Side-chain recognition at a TubC docking domain

The surface covered by the binder comprised the edge of a small β-sheet, the helix beside it, and a separate helical stretch nearer the target's C-terminus. The target was the TubC N-terminal docking domain-containing protein of Azomonas agilis, possibly just one domain of it. A 76-residue minibinder met this surface with its first and third helices and a terminal strand. All structures and effects on binding were computed from models of the complex, and none was measured.

Target sequence: MTALTQLIGKGFEVGADGDKILISPAAKLTDETRQWIHNHRSELLAELKRPTIPPHALLVRVANLLGCSGDYLLEQGLLEPCDLEEQAHTDPLVIAEGIHLDPRWIHGRLS

Starting binder sequence: SPLSNALAYFRFVVRRLAKVAGFEYEIPDEPSEDEVREIYLRLSRRIKNEKARELLRRAYERVMSFLDPENVYEVN

Predicted complex (target, then binder):
Amino acid sequence: MTALTQLIGKGFEVGADGDKILISPAAKLTDETRQWIHNHRSELLAELKRPTIPPHALLVRVANLLGCSGDYLLEQGLLEPCDLEEQAHTDPLVIAEGIHLDPRWIHGRLS
Amino acid sequence: SPLSNALAYFRFVVRRLAKVAGFEYEIPDEPSEDEVREIYLRLSRRIKNEKARELLRRAYERVMSFLDPENVYEVN
């Protein structure tokens, strides 16, 4: 179990902004938890600094998860070029989940 | 930043769901809490699919977690 998973499991939203770790809600933090976070700072940052994915690679990975072609996703508007740029840091599974639940996603298995 | 990442995902979700609800939304780069809430509530009332509603809710809540700096603890 990673440090990040433990913190999320306690009910916090966690993110990184450069070398800063941001945790919400601040009101739920105890002195013990704040000290624990400080003691695990470098581990948390390493887990939070997810490599960005080039737009082409992101499209392919999302299409594979959905069982369709990248061209289909673009043609149907289920992903747009701006999405690929804006979501470069997002787990492809999370993107695919959003598309899979899109009401327009009914027969996206043809490639 | 976590806020900008959350906003990017919220825009992504809203764009997909708004087309079904018959809306076109333009979400400001730095929306107020009220603007985010209004978009969320308006879409939420129109979306019937429970999984889509849950996705929208999660995206909304992540934005709200980071939107007000008083709710955020920073570790440098």

Each candidate was compared with the parent sequence, the best design up to that point. Swaps were always in the binder, and the contact partners named for them belong to the target.

1. K to W at position 51, Y to L at position 73 and E to Y at position 74: probable severe impairment of binding. In the parent sequence, K51 of the third helix only grazed target L101. On the strand, Y73 lay against A26, L29 and R34 and hydrogen-bonded to H38, while E74 formed a salt bridge with K20. The candidate could not be placed reliably on the target, so the damage could not be traced to one swap.

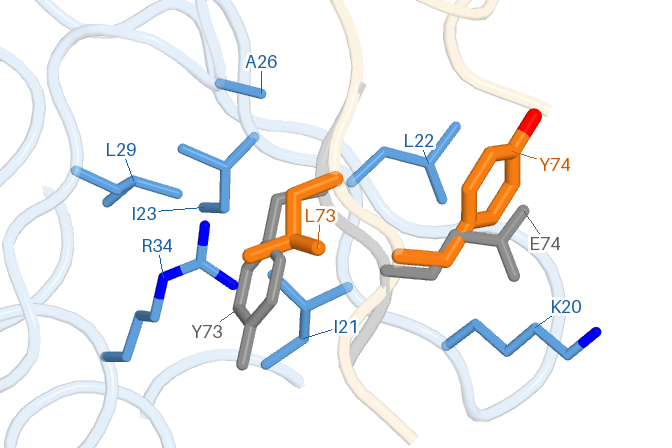
Y to L at position 73 and E to Y at position 74 near target K20, L22, A26, L29 and R34, with old side chains gray, new ones orange and target residues blue. Here and below, any dashes link polar atoms that lie close in one sampled model; some don't hold up in repeat predictions, and the text doesn't count them.

2. Applied to this binder, E to D at position 74 was predicted to be detrimental to binding. The shorter strand residue still touched target K20 and L22 but lost the salt bridge. Holding a charge beside a leucine without a partner to offset it may have been the cost.

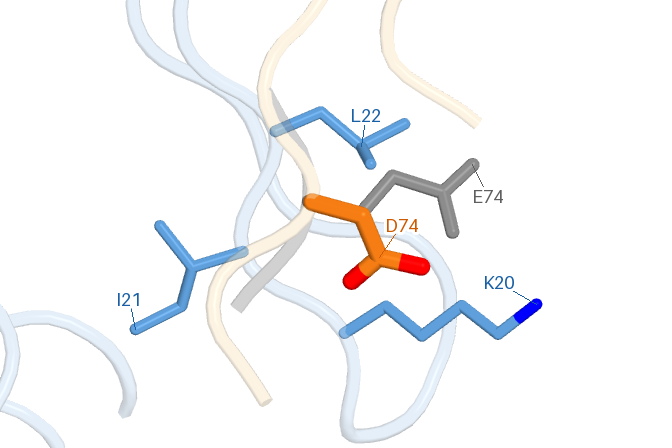
E to D at position 74, beside target K20, I21 and L22.

3. Swapping V to L at position 20, S to R at position 65 and V to T at position 75 reduced predicted affinity. Binder L20, in the first helix, kept the contact with target P103, and R65, in the third, added a salt bridge to E13. On the strand, T75 gained hydrogen bonds to I21 and R41 but gave up valine's packing against I37, H38 and R41. The new polar contacts perhaps failed to repay that loss, although no swap was tested alone.

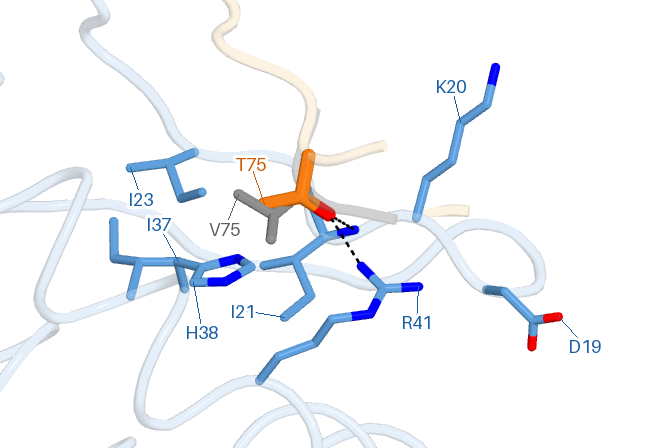
V to T at position 75, among target I21, I37, H38 and R41.

4. A to S at position 8: probably no change in binding. This first-helix residue hydrogen-bonded to target Q87 through its backbone, which serine did equally well. The swap was not kept.

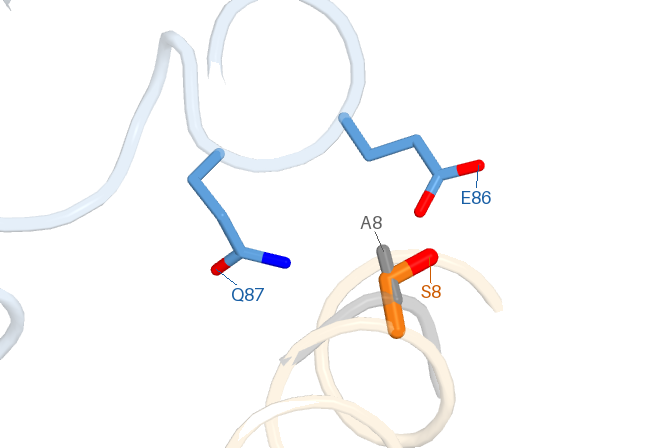
A to S at position 8, near target E86 and Q87.

5. Applied together, F to I at position 12, A to G at position 52 and V to I at position 72 were predicted to harm binding. The ring of F12, in the first helix, had reached target L79, D83 and I95. Isoleucine met only D83 and Q87, and the bond from binder A8 to Q87 disappeared. Position 52 in the third helix still brushed L101, and position 72 in the loop before the strand still met L22. Lost hydrophobic contact at position 12 was a plausible cause, though glycine can also destabilize a helix.

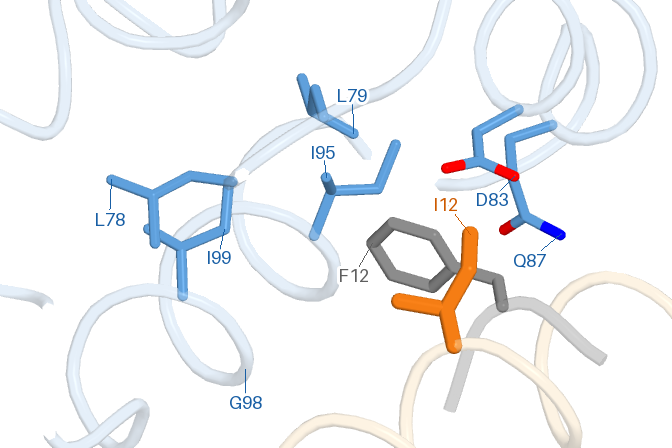
F to I at position 12, among target L79, D83, Q87 and I95.

6. The swaps F to M at position 12, L to M at position 55 and F to N at position 66 sharply reduced predicted affinity. No dependable bound arrangement emerged. Besides F12, the parent sequence had used L55 against target E97 and L101, and F66 against E13, V14 and L22, both from the third helix. Removing both aromatic rings may have weakened the hold on the sheet and the helical stretch at once.

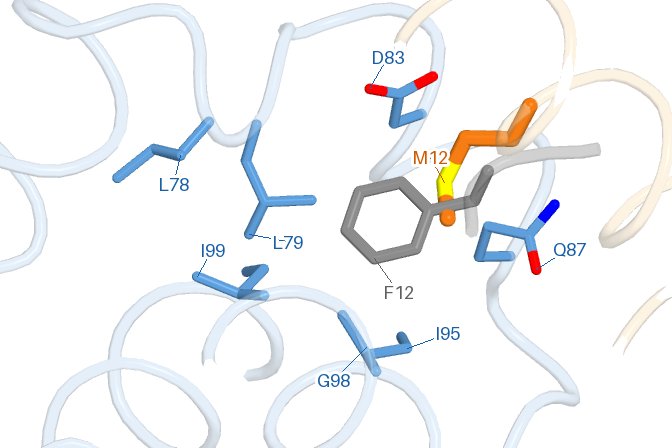
F to M at position 12, near target L79, D83 and I95.

7. P to R at position 2, N to L at position 5 and F to I at position 66: probably a large loss of binding. At the start of the first helix, P2 had rested on target G15, A16, D17 and L22, and N5 had hydrogen-bonded to H89. The candidate's placement was too uncertain to interpret. Since binder P2 and F66 both touched L22, the swaps may have disrupted a shared hydrophobic patch.

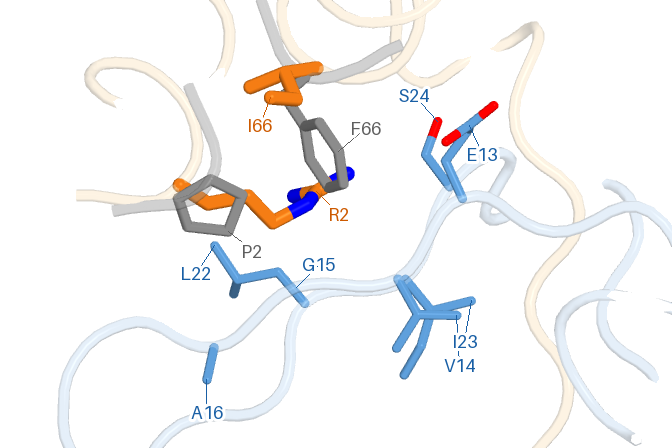
P to R at position 2 and F to I at position 66, overlaid on the earlier design's pose near target E13, V14, G15, A16 and L22.

8. In this binder, N to E at position 5 with S to A at position 65 was predicted to benefit binding. Binder E5 only skimmed target H89 in this model, without the former hydrogen bond. A65 retained serine's contact with E13 and its backbone bond to S24. The contacts did not explain the gain, though both new residues generally favor helices more than the old ones. This candidate became the parent sequence.

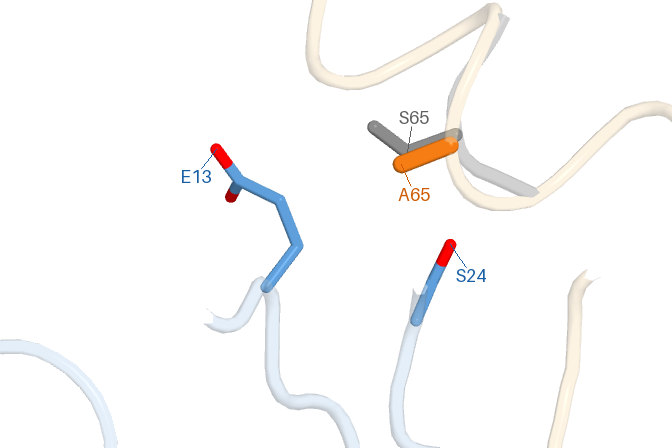
S to A at position 65, beside target E13 and S24.

9. The swap of Y to E at position 9 was neutral for predicted affinity. Tyrosine, in the first helix, had touched target V94 and hydrogen-bonded to its backbone. Glutamate lost that bond but lay against both T90 and V94, suggesting that the ring was dispensable. The parent sequence stood.

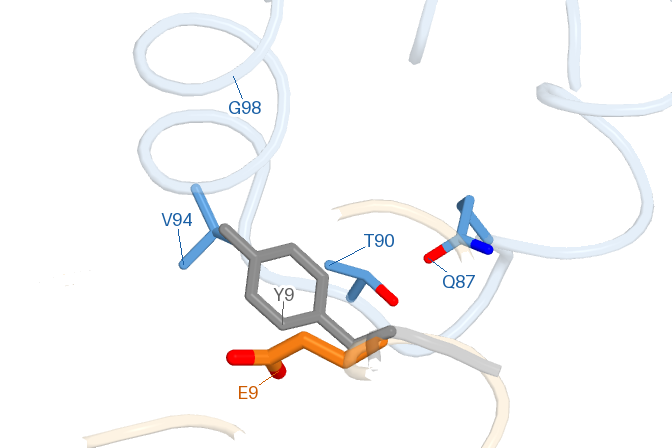
Y to E at position 9, near target T90 and V94.

10. V to M at position 72: probable impairment of binding. Methionine still met target L22, but neighboring binder N71 lost a backbone bond to S24, and binder S1 and A52 lost contacts with D17 and L101. A long, flexible side chain may have seated this loop less well than compact valine.

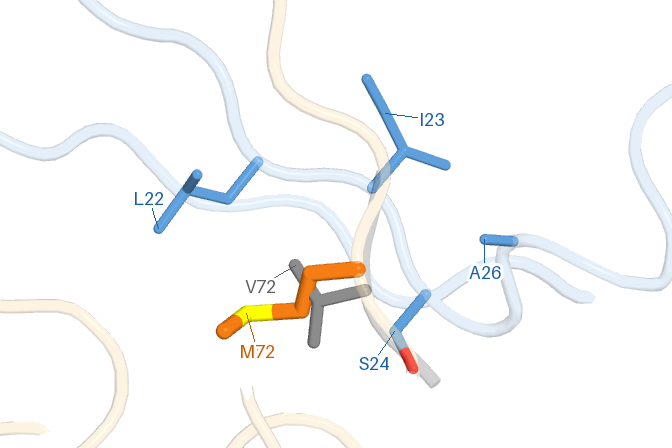
V to M at position 72, near target L22, S24 and A26.

11. Applied jointly, A to F at position 52 and E to L at position 74 were predicted to be neutral for binding, and were not kept. Phenylalanine found no partner beyond target L101. Leucine lost the salt bridge but still lay against K20 and L22. Unless the swaps offset each other, the bridge was replaceable, perhaps because leucine suited this partly hydrophobic spot better than aspartate had.

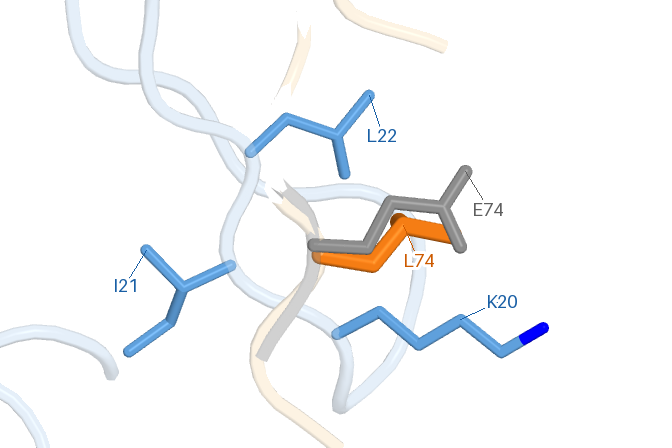
E to L at position 74, beside target K20 and L22.

12. Swapping A to V at position 8, K to L at position 51 and Y to F at position 73 left predicted affinity about the same. Binder V8 touched target E86 and Q87 in place of the backbone bond, and L51 made no lasting contact. F73 lost the bond to H38 but kept the packing against A26, L29 and R34, so the ring appeared to matter more than its hydroxyl. The parent sequence was retained.

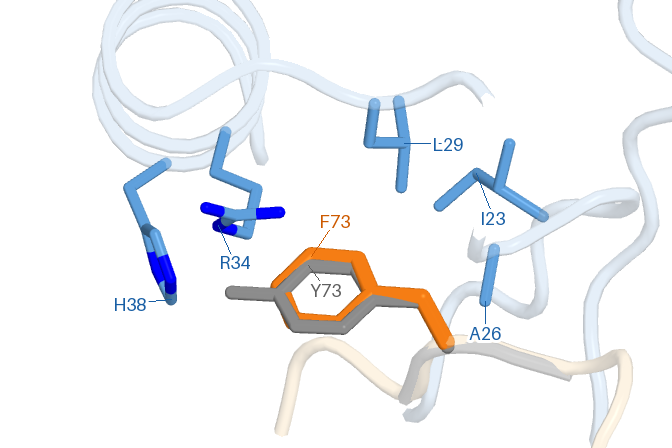
Y to F at position 73, among target A26, L29, R34 and H38.

13. P to G at position 2, A to N at position 8 and Y to F at position 73: probable severe impairment of binding. Glycine exchanged proline's packing along the target's G15 to D17 and L22 for a backbone bond to A16. Binder N8 added a hydrogen bond to the backbone of E86, and F73 behaved as before. Because F73 had been tolerated in candidate 12, suspicion fell on the loss of proline, although N8 could not be excluded.

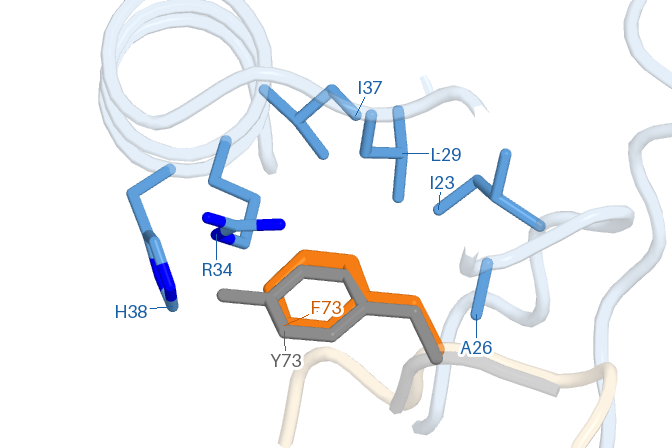
Y to F at position 73, near target I23, A26, L29, R34 and H38.

14. Applied to the first helix, A to R at position 6, Y to E at position 9 and R to K at position 15 were predicted to be beneficial for binding. Alanine had made no persistent contact, whereas R6 formed a salt bridge with target E13 and a hydrogen bond to the backbone of V14. K15 bridged to E80 as well as arginine's partner D83, and E9 again met T90 and V94. As E9 alone had been neutral, better pairing with the target's acidic residues was the likeliest explanation. All three swaps entered the parent sequence.

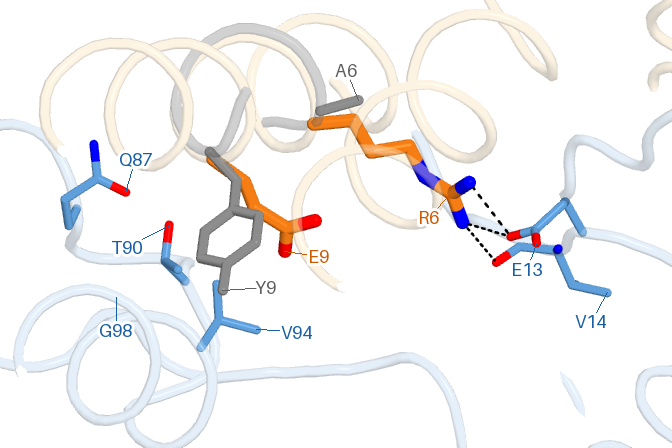
A to R at position 6 and Y to E at position 9, near target E13, V14, T90 and V94.

15. The swaps E to M at position 5, R to I at position 16 and F to W at position 66 lowered predicted affinity. Binder M5 stayed against target H89. In the first helix, I16 touched G98 in place of arginine's bonds to L78 and D102. W66 kept phenylalanine's contacts and hydrogen-bonded to E13, while binder R6 and R58 lost contacts with that residue. The larger ring may have crowded the site, but the swaps could not be separated here.

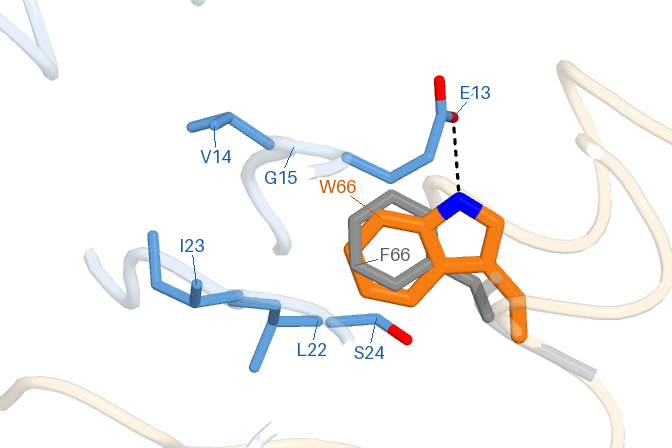
F to W at position 66, among target E13, V14, L22, I23 and S24.

16. R to I at position 16 alone: probable improvement in binding. Arginine had bonded to the backbone of target L78 and paired with D102, but it also stood near the positive R104. Isoleucine instead nestled against G98, I99 and D102. Hydrophobic packing and relief of repulsion apparently outweighed the lost polar bonds, which pointed to M5 or W66 as the problem in candidate 15. The parent sequence now carried I16.

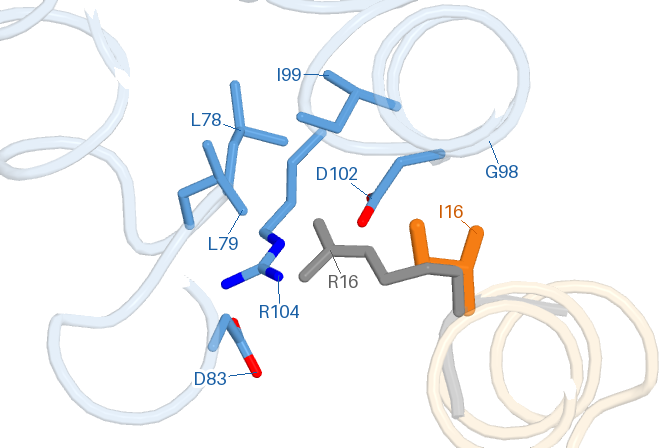
R to I at position 16, among target L78, G98, I99, D102 and R104.

17. Applied to this binder, K to R at position 19 was predicted to be neutral for binding. From the first helix, either residue formed a salt bridge with target D102 while lying near the like charge of R104. Arginine also touched R104, to no evident advantage, and lysine was kept.

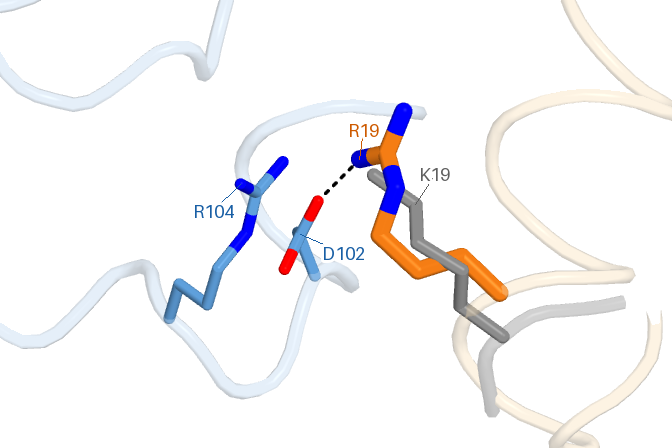
K to R at position 19, beside target D102 and R104.

18. Swapping P to F at position 2, F to Y at position 12 and I to G at position 16 reduced predicted affinity. Binder F2 no longer reached target D17, Y12 no longer reached L79, and G16 lost all of isoleucine's packing. The bridge from binder K15 to E80 also disappeared. Emptying the site at position 16 plausibly contributed, but the blame could not be apportioned.

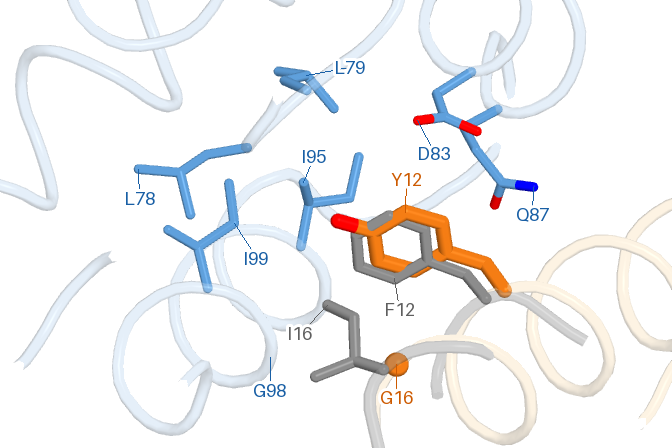
F to Y at position 12 and I to G at position 16, near target L79, D83, I95, G98 and I99.

19. K to E at position 19 and L to R at position 55: probably a large loss of binding. Binder K19 had paired with target D102, and L55 had rested against E97. Neither replacement held a stable contact, and the binder shifted, its first helix losing contacts with Q87, H89 and T90. Repulsion between binder E19 and target D102 may have been responsible, as may the loss of leucine's packing.

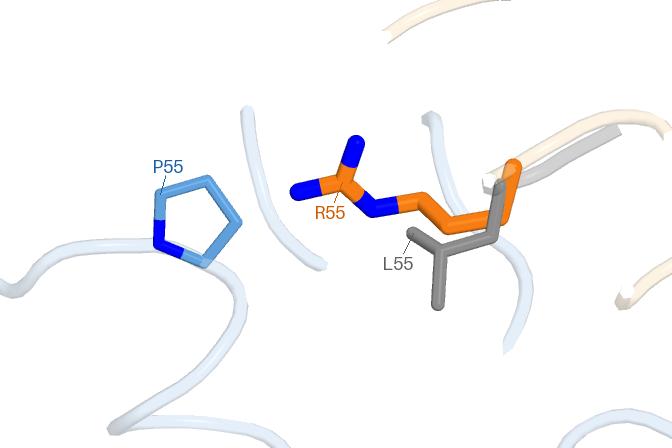
L to R at position 55, with the old binder overlaid on the new pose near target P55.

The best design was candidate 16, which had a confidently modelled interface and was predicted to bind far better than the starting sequence. It carried N to E at position 5, A to R at position 6, Y to E at position 9, R to K at position 15, R to I at position 16 and S to A at position 65.

Final binder sequence: SPLSERLAEFRFVVKILAKVAGFEYEIPDEPSEDEVREIYLRLSRRIKNEKARELLRRAYERVMAFLDPENVYEVN

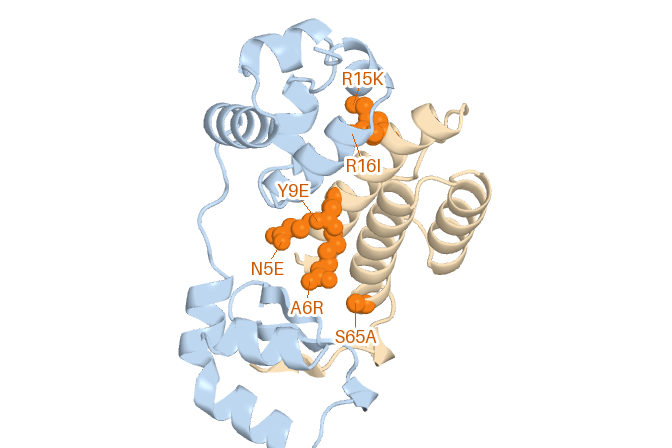
The whole final complex, with the target pale blue, the binder pale orange and the side chains that differ from the start as orange spheres.

At the target's sheet, the predictions favored binder P2 and F66 around L22, a compact valine at position 72, and a strand paired by its backbone with I21 and I23. That strand did best with an aromatic ring at position 73, glutamate or possibly leucine at 74, and valine at 75. On the helical stretch, they favored binder F12 against target L79 and I95, I16 against G98 and I99, and L55 against E97. Around these hydrophobic contacts, they favored positive side chains at position 6 for target E13, at 15 for E80 and D83, and at 19 for D102. Positions 8 and 9 tolerated some variety, and E5 with A65 helped as a pair.

The clearest things to avoid, each predicted from a single swap, were aspartate at position 74, methionine at 72 and arginine in place of isoleucine at 16. Every candidate that replaced P2, F12, L55, F66 or V75, or put an acid at position 19, also lost predicted affinity, though always alongside other swaps.